Designing a nanobody against a Rap1a immunity protein domain

The target is a Rap1a immunity protein domain-containing protein from Pseudomonadota.

Target sequence: MTKWTYARVLPPLLAAPFLCAMAPGDMSVAAFLARASSLERLGPLALATPQGNQLKGEVIAAGKRYKARIDADRKAGRRTTSCPPESGSLSPDEWLAHLRRYPVQVRKSVSVYSAFDALMKKRYPCPA

Starting nanobody, numbered sequentially along the chain: QVQLQESGGGLVQAGGSLRLSCAASGTIYSLSWMGWYRQAPGKEREFVATISSRGVINYADSVKGRFTISRDNAKNTVYLQMNSLKPEDTAVYYCAVLSLFSSRLSYWGQGTQVTVSS

The two are predicted to dock like this:
Amino acid sequence: MTKWTYARVLPPLLAAPFLCAMAPGDMSVAAFLARASSLERLGPLALATPQGNQLKGEVIAAGKRYKARIDADRKAGRRTTSCPPESGSLSPDEWLAHLRRYPVQVRKSVSVYSAFDALMKKRYPCPA
Amino acid sequence: QVQLQESGGGLVQAGGSLRLSCAASGTIYSLSWMGWYRQAPGKEREFVATISSRGVINYADSVKGRFTISRDNAKNTVYLQMNSLKPEDTAVYYCAVLSLFSSRLSYWGQGTQVTVSS
């Protein structure tokens, strides 16, 4: 079994303004795609970088936030925005293709979380 | 799951050339690289060259200008053209697929011996 090795993600030297600190999953689609391209240019060294781990963390955090919201709505008896299976997987190709479908001019205003939620609505529509 | 099959190793005199091939089966995802690492006896495995699915190439400094990596996406095959070979290129050459987003970071071939005689 191959274990994932993560380096600790270092805070950026140029931190966001104090009141605008970003949580995982708040990265824009534009920033996500730009970092993915930079890591691709770096080559396999990207596998052990803090930036590579941060990118994976953005998707994981979006999924956790989504699941927490779905579970809370189900417990409260509210209709959920999408109807995912108990378990599932997301391929990197499907995820990146979804992000690339956003028009370039809107990518800065769409978060990774919002994009993840939209993908789940598309993949797992609830019965009418 | 990815399976890798290497070919093209052998014995060659210094200044000569060899061409390695590696065919991959299975799914190779975005933000992944396919290419070559090598390991000489008593040394750590070292990076040689990779190419991404979109054609982004990286070389180790020690092989730049002498080695050329290429990919046939239709066949899921990468090639390493090794020219101007030196005795210090003697190693087992491993084909690899390396992925940022997959749960398994790397897949490796069994290796092929390249021996450069002086």
């Amino acid at each position: 079994m191959t274990k994932w090795t993560y380096a600790r993600v270092l805070p950026p030297l140029l931190a966001a303004p104090f009141l605008c600190a970003m949580a995982p999953g708040d990265m824009s689609v534009a920033a996500f795609l730009a970092r993915a391209s930079s890591l691709e240019r770096l080559g396999p060294l990207a596998l052990a970088t803090p930036q590579g781990n941060q990118l994976k963390g953005e998707v994981i955090a979006a999924g956790k936030r989504y699941k927490a919201r779905i579970d809370a709505d189900r417990k409260a008896g509210r209709r959920t925005t999408s109807c995912p299976p108990e378990s599932g997987s997301l391929s990197p190709d499907e995820w990146l293709a979804h992000l690339r479908r956003y028009p370039v001019q809107v990518r800065k205003s769409v978060s990774v979380y919002s994009a993840f939620d939209a993908l789940m609505k598309k993949r797992y529509p609830c019965p009418a | 799951q990815v399976q890798l099959q290497e070919s093209g190793g052998g014995l060659v005199q210094a200044g000569g050339s060899l061409r390695l091939s590696c065919a991959a089966s299975g799914t190779i995802y975005s933000l992944s690289w396919m290419g070559w690492y090598r390991q000489a006896p008593g040394k750590e495995r070292e990076f040689v060259a990779t190419i991404s699915s979109r054609g982004v190439i990286n070389y180790a400094d020690s092989v730049k200008g002498r080695f050329t990596i290429s990919r046939d996406n239709a066949k899921n095959t990468v090639y390493l053209q090794m020219n101007s070979l030196k005795p210090e290129d003697t190693a087992v050459y491993y084909c690899a697929v390396l992925s940022l987003f997959s749960s398994r970071l790397s897949y490796w071939g069994q290796g092929t011996q390249v021996t450069v005689s002086s």

All structures and binding effects here are computed predictions, not experimental measurements.

Step 1. Is binding impaired by Y to D at position 29, V to I at position 56 and S to A at position 102 of the nanobody? Result: Yes, predicted binding is severely impaired. The binder's Y29, in CDR1, originally rests against target S91 and P92, and its V56, in CDR2, against target E40. The variant has no reliable pose, so the responsible substitution is unclear. The starting design remains the parent, meaning the best design so far.

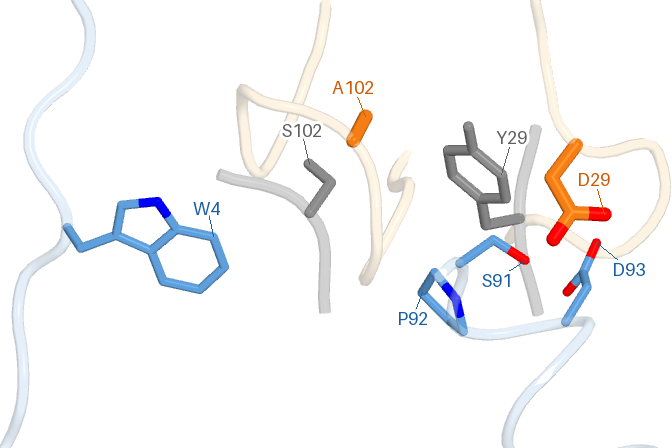
Y to D at position 29 and S to A at position 102, overlaid on the parent's pose near target S91, P92 and D93, with old side chains gray, new ones orange and target residues blue. Each close-up shows one of several predicted models, with close polar atoms joined by dashes; the text goes by what most predictions agree on, which may be fewer bonds.

Step 2. With Y to D at position 29, S to D at position 30 and F to L at position 101, does the nanobody hold on as well? Result: No, its predicted hold is far weaker. In the parent, binder S30 hydrogen-bonds to target D93, and binder F101, in CDR3, lies against target L55, K56 and P92. Two new acids near D93 could repel it, though no dependable pose emerges to check this. The parent stays.

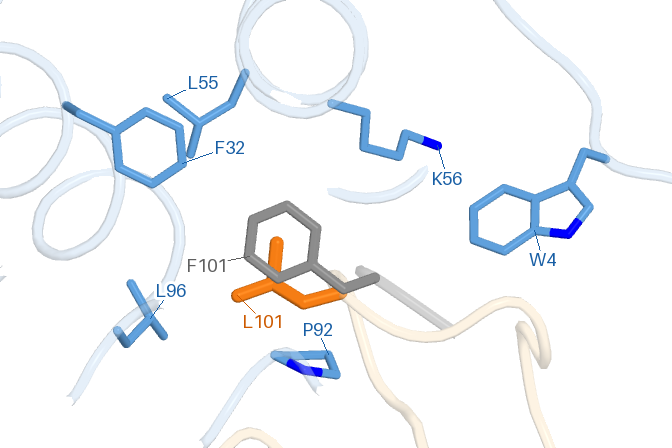
F to L at position 101, overlaid on the parent's pose near target F32, L55, K56 and P92.

Step 3. Is this binder improved by L to W at position 31 and W to Y at position 33? Result: It appears not; predicted binding worsens sharply. The parent's L31 fits against target A36, E40 and L96. Its W33 hydrogen-bonds to the backbone of target E40 and covers G43, P44, A46 and L47. Tryptophan may crowd the first site, or tyrosine underfill the second. The variant cannot be placed with confidence and is dropped.

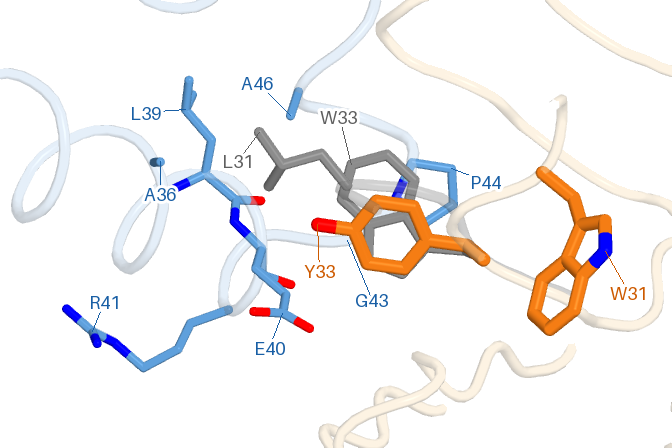
L to W at position 31 and W to Y at position 33, overlaid on the parent's pose near target A36, E40 and P44.

Step 4. Is binding impaired by S to T at position 53, V to I at position 56 and S to A at position 102? Result: Not at all; predicted binding is greatly enhanced. Binder I56 keeps valine's contact with target E40 and also reaches R41, plausibly burying more of their side-chain carbons. Binder T53 now grazes E40, while position 102 still makes no stable contact. No single substitution can be credited, and all three enter the new parent.

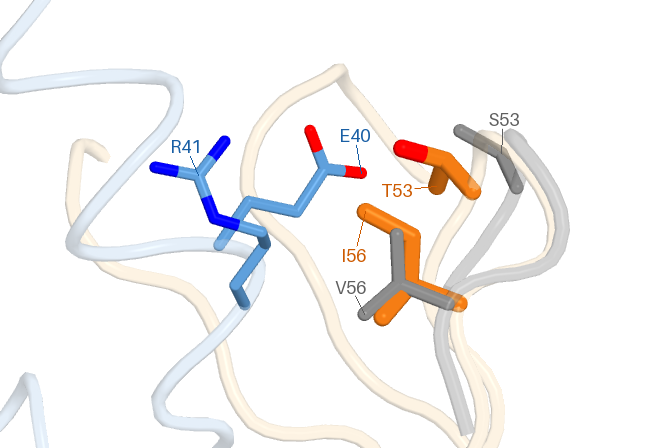
V to I at position 56 and S to T at position 53, beside target E40 and R41.

Step 5. With Y to D at position 29 alone, does the nanobody hold on as well? Result: No, it is predicted to hold far less well. The binder's ring against target S91 and P92 is gone, and no reliable pose remains. Aspartate probably offers too little surface while bringing negative charge near target D93. This could also explain steps 1 and 2. Y29 is kept.

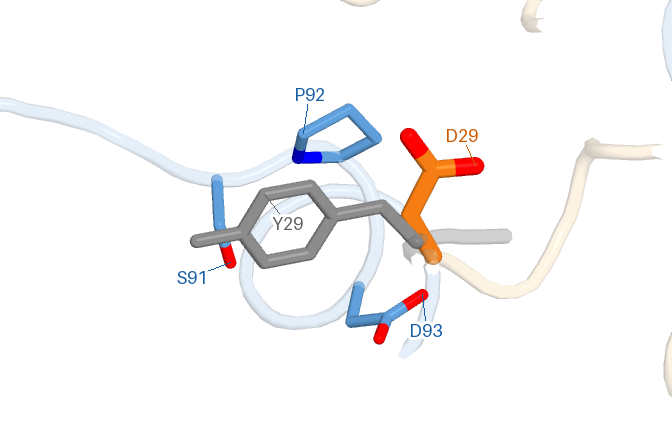
Y to D at position 29, near target S91, P92 and D93.

Step 6. Is this binder improved by S to F at position 30, I to Q at position 56 and S to V at position 99? Result: It appears not; computed binding is much worse. Phenylalanine cannot reproduce the side-chain hydrogen bond from binder S30 to target D93, and glutamine makes the contact with target E40 and R41 more polar. Binder S99 only brushes target L47 in the parent. With no trustworthy pose, these effects cannot be separated, and the parent stands.

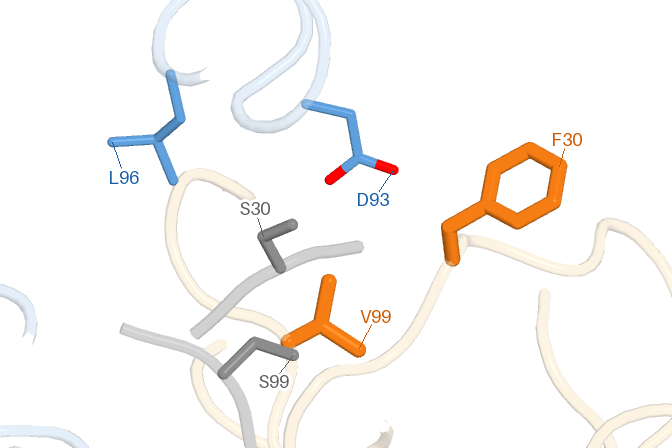
S to F at position 30 and S to V at position 99, overlaid on the parent's pose near target D93 and L96.

Step 7. Is binding impaired by F to L at position 101? Result: No, predicted binding is enhanced. Binder L101 keeps phenylalanine's contacts with target F32, L55, K56 and P92 and adds L96, suggesting that a branched side chain fits this largely hydrophobic pocket better than a flat ring. Nearby, binder A102 gains a backbone hydrogen bond to target K56, binder L100 reaches target L39, and binder Y29 reaches target D93. This variant becomes the parent.

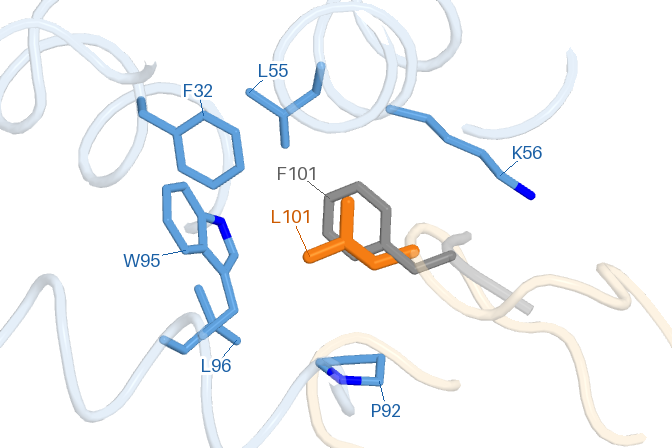
F to L at position 101, among target F32, L55, K56, P92 and L96.

Step 8. With L to V at position 31, I to L at position 56 and N to L at position 58, does the nanobody hold on as well? Result: No, its modelled hold is much weaker. Binder V31 touches target E40 but loses A36 and L96, presumably because it is shorter. Binder L56 keeps isoleucine's contacts, but L58 loses asparagine's hydrogen bond to the backbone of target R41. The pose shifts, and binder W33 loses its hydrogen bond to target E40. None of the three is kept.

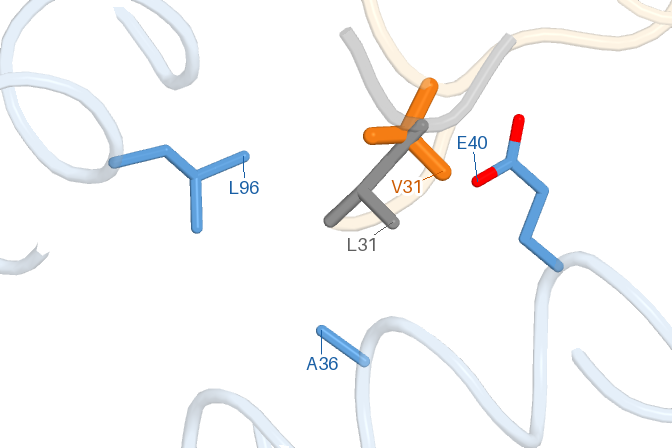
L to V at position 31, near target A36, E40 and L96.

Step 9. Is this binder improved by S to N at position 30 and W to Y at position 33? Result: It appears not; predicted binding falls steeply. Both parent residues hydrogen-bond to the target, S30 to D93 and W33 to the E40 backbone. Their replacements can also form hydrogen bonds, but perhaps not with the required geometry. No credible pose is found, and the parent is retained.

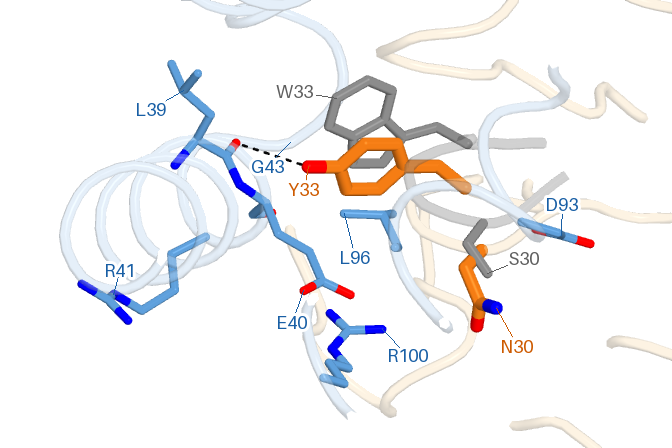
W to Y at position 33 and S to N at position 30, near target E40, G43 and D93.

Step 10. Is binding impaired by S to H at position 30, L to I at position 31 and L to I at position 105? Result: Yes, heavily, according to the prediction. Histidine is much bulkier than the serine facing target D93. Isoleucine branches closer to the backbone than leucine, which might disturb position 31 against target A36 and L96, or position 105 against target K56. Without a reliable pose the cause stays open. The parent is unchanged.

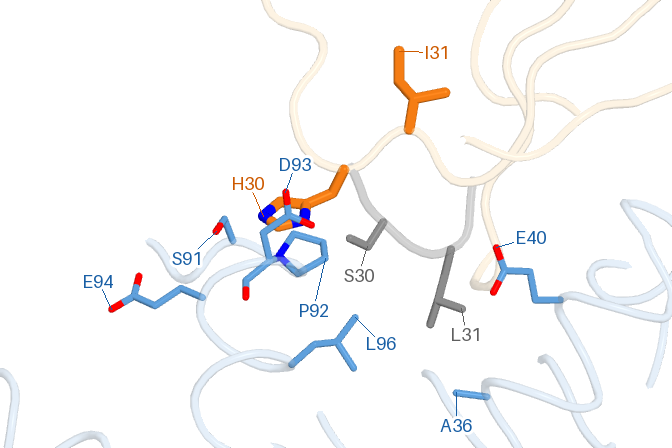
S to H at position 30 and L to I at position 31, overlaid on the parent's pose near target A36, E40, D93 and L96.

Step 11. With Y to T at position 29, S to T at position 52 and I to L at position 56, does the nanobody hold on as well? Result: No, a far poorer hold is expected. The variant has no dependable pose. Threonine probably cannot match the reach of binder Y29 across target S91, P92 and D93, and an added methyl might disturb the hydrogen bond from binder S52 to target E40. Leucine at 56 kept its contacts in step 8, so it seems less suspect. All three are discarded.

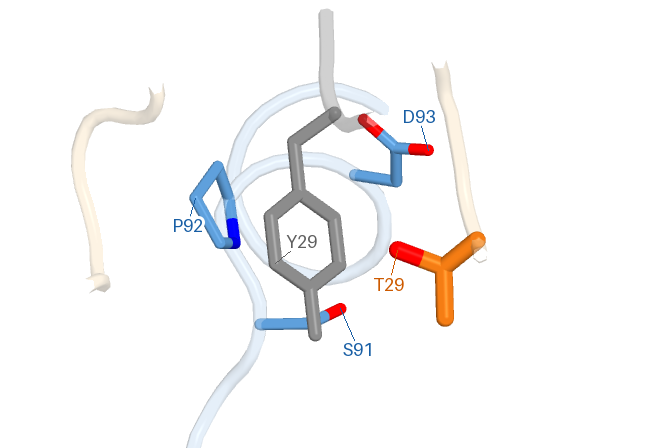
Y to T at position 29, overlaid on the parent's pose near target S91, P92 and D93.

Step 12. Is this binder improved by R to H at position 54 and L to A at position 105? Result: It appears so; predicted binding strengthens. Binder R54 forms a salt bridge with target E40 but also sits near the positive target R41. H54 instead makes side-chain and backbone hydrogen bonds to E40, probably easing repulsion. Binder A105 gives up leucine's contact with target K56 and just skims L47, while binder W33 loses contact with L47. Neither substitution is tested alone, and both join the parent.

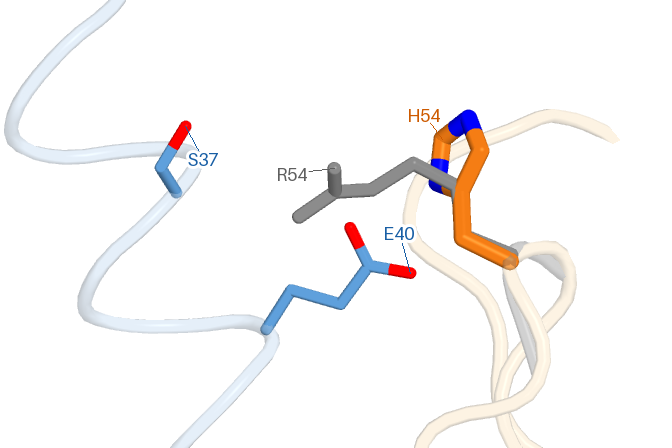
R to H at position 54, beside target S37 and E40.

Step 13. Is binding impaired by W to Y at position 33, L to V at position 98 and L to F at position 101? Result: Yes, predicted binding is badly impaired. No reliable pose survives. Binder F101 allowed one in earlier parents, so the likelier causes are the smaller side chains replacing W33, over target E40 and P44, and L98, against target P44 and L47. The parent stays.

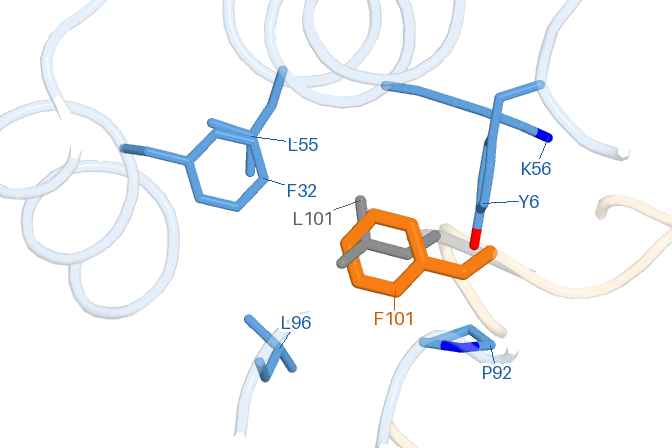
L to F at position 101, overlaid on the parent's pose near target F32, L55, P92 and L96.

Step 14. With L to Q at position 101, does the nanobody hold on as well? Result: No, its computed hold is far weaker. The variant cannot be confidently placed. Glutamine is near leucine in size, but burying its polar amide among target F32, L55, P92 and L96 is probably costly. L101 is kept.

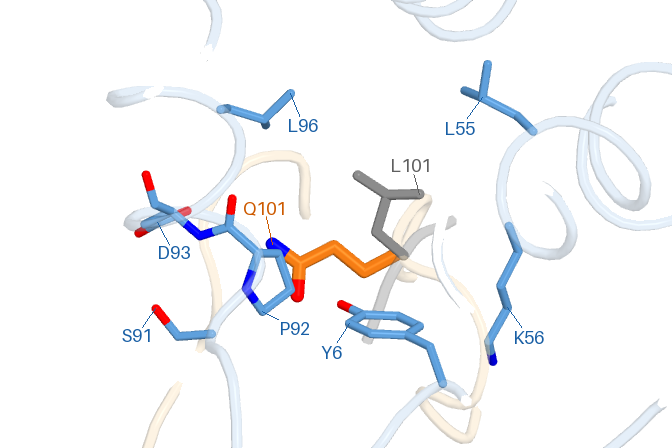
L to Q at position 101, overlaid on the parent's pose near target L55, K56, P92 and L96.

Step 15. Is this binder improved by S to N at position 30 alone? Result: It appears not; predicted binding worsens greatly. Binder S30 engages target D93 through both backbone and hydroxyl, whereas N30 yields no trustworthy pose. Every replacement tried here is larger than serine, suggesting tight spacing, though only asparagine is tested alone. S30 stays.

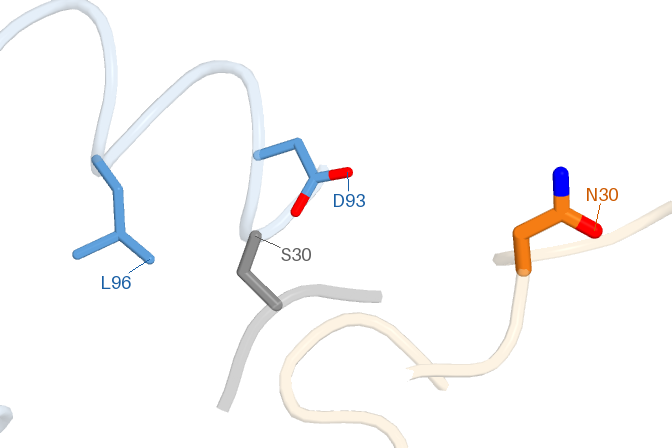
S to N at position 30, overlaid on the parent's pose near target D93 and L96.

Step 16. Is binding impaired by S to P at position 103? Result: Yes, a large loss is predicted. The backbone of binder S103 hydrogen-bonds to target K56, but P103 makes no lasting contact. Proline restricts the backbone and may reshape CDR3. Binder W33 and F47 also lose contact with target A46 and P44, respectively, and binder H54 loses its backbone bond to target E40. The substitution is rejected.

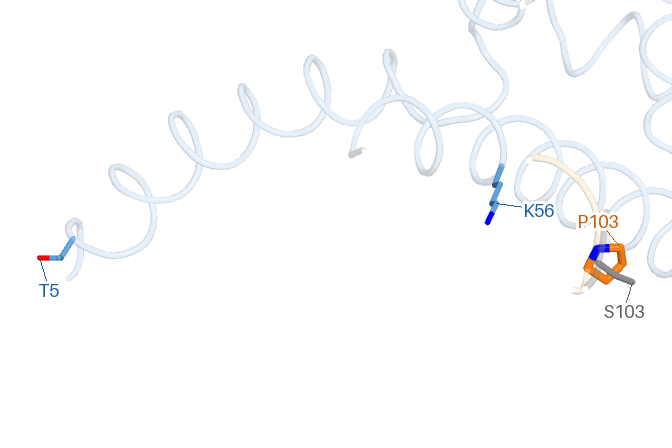
S to P at position 103, near target T5 and K56.

The best design comes from step 12 and is predicted to bind far better than the start, with a confidently modelled interface. It carries the new residues T53, H54, I56, L101, A102 and A105.

Final nanobody: QVQLQESGGGLVQAGGSLRLSCAASGTIYSLSWMGWYRQAPGKEREFVATISTHGIINYADSVKGRFTISRDNAKNTVYLQMNSLKPEDTAVYYCAVLSLLASRASYWGQGTQVTVSS

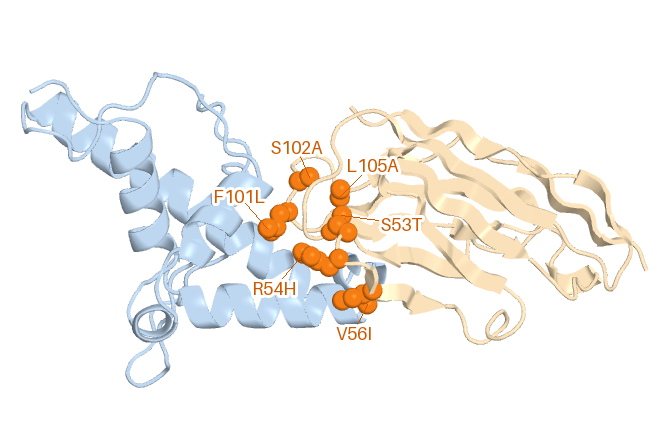
The final complex, with the target pale blue, the binder pale orange and side chains that differ from the start as orange spheres.

For this target, the predictions favor hydrophobic packing held in place by well-positioned hydrogen bonds. Single substitutions give the firmest guidance: binder position 29 favors tyrosine over aspartate against target S91 to D93, position 30 a small serine bonded to target D93, and position 101 leucine in the pocket of target F32, L55, P92 and L96. The backbone at binder positions 102 and 103 should stay free to bond with target K56.

Contacts and combined substitutions further suggest surrounding target E40 with hydrogen-bonding W33, S52 and H54, flanked by nonpolar L31 and I56, and covering target P44 and L47 with binder L98 and L100. The predictions argue against acids near target D93, larger residues at binder position 30, a polar side chain at 101, proline at 103 and, less certainly, smaller residues at 31, 33 and 98.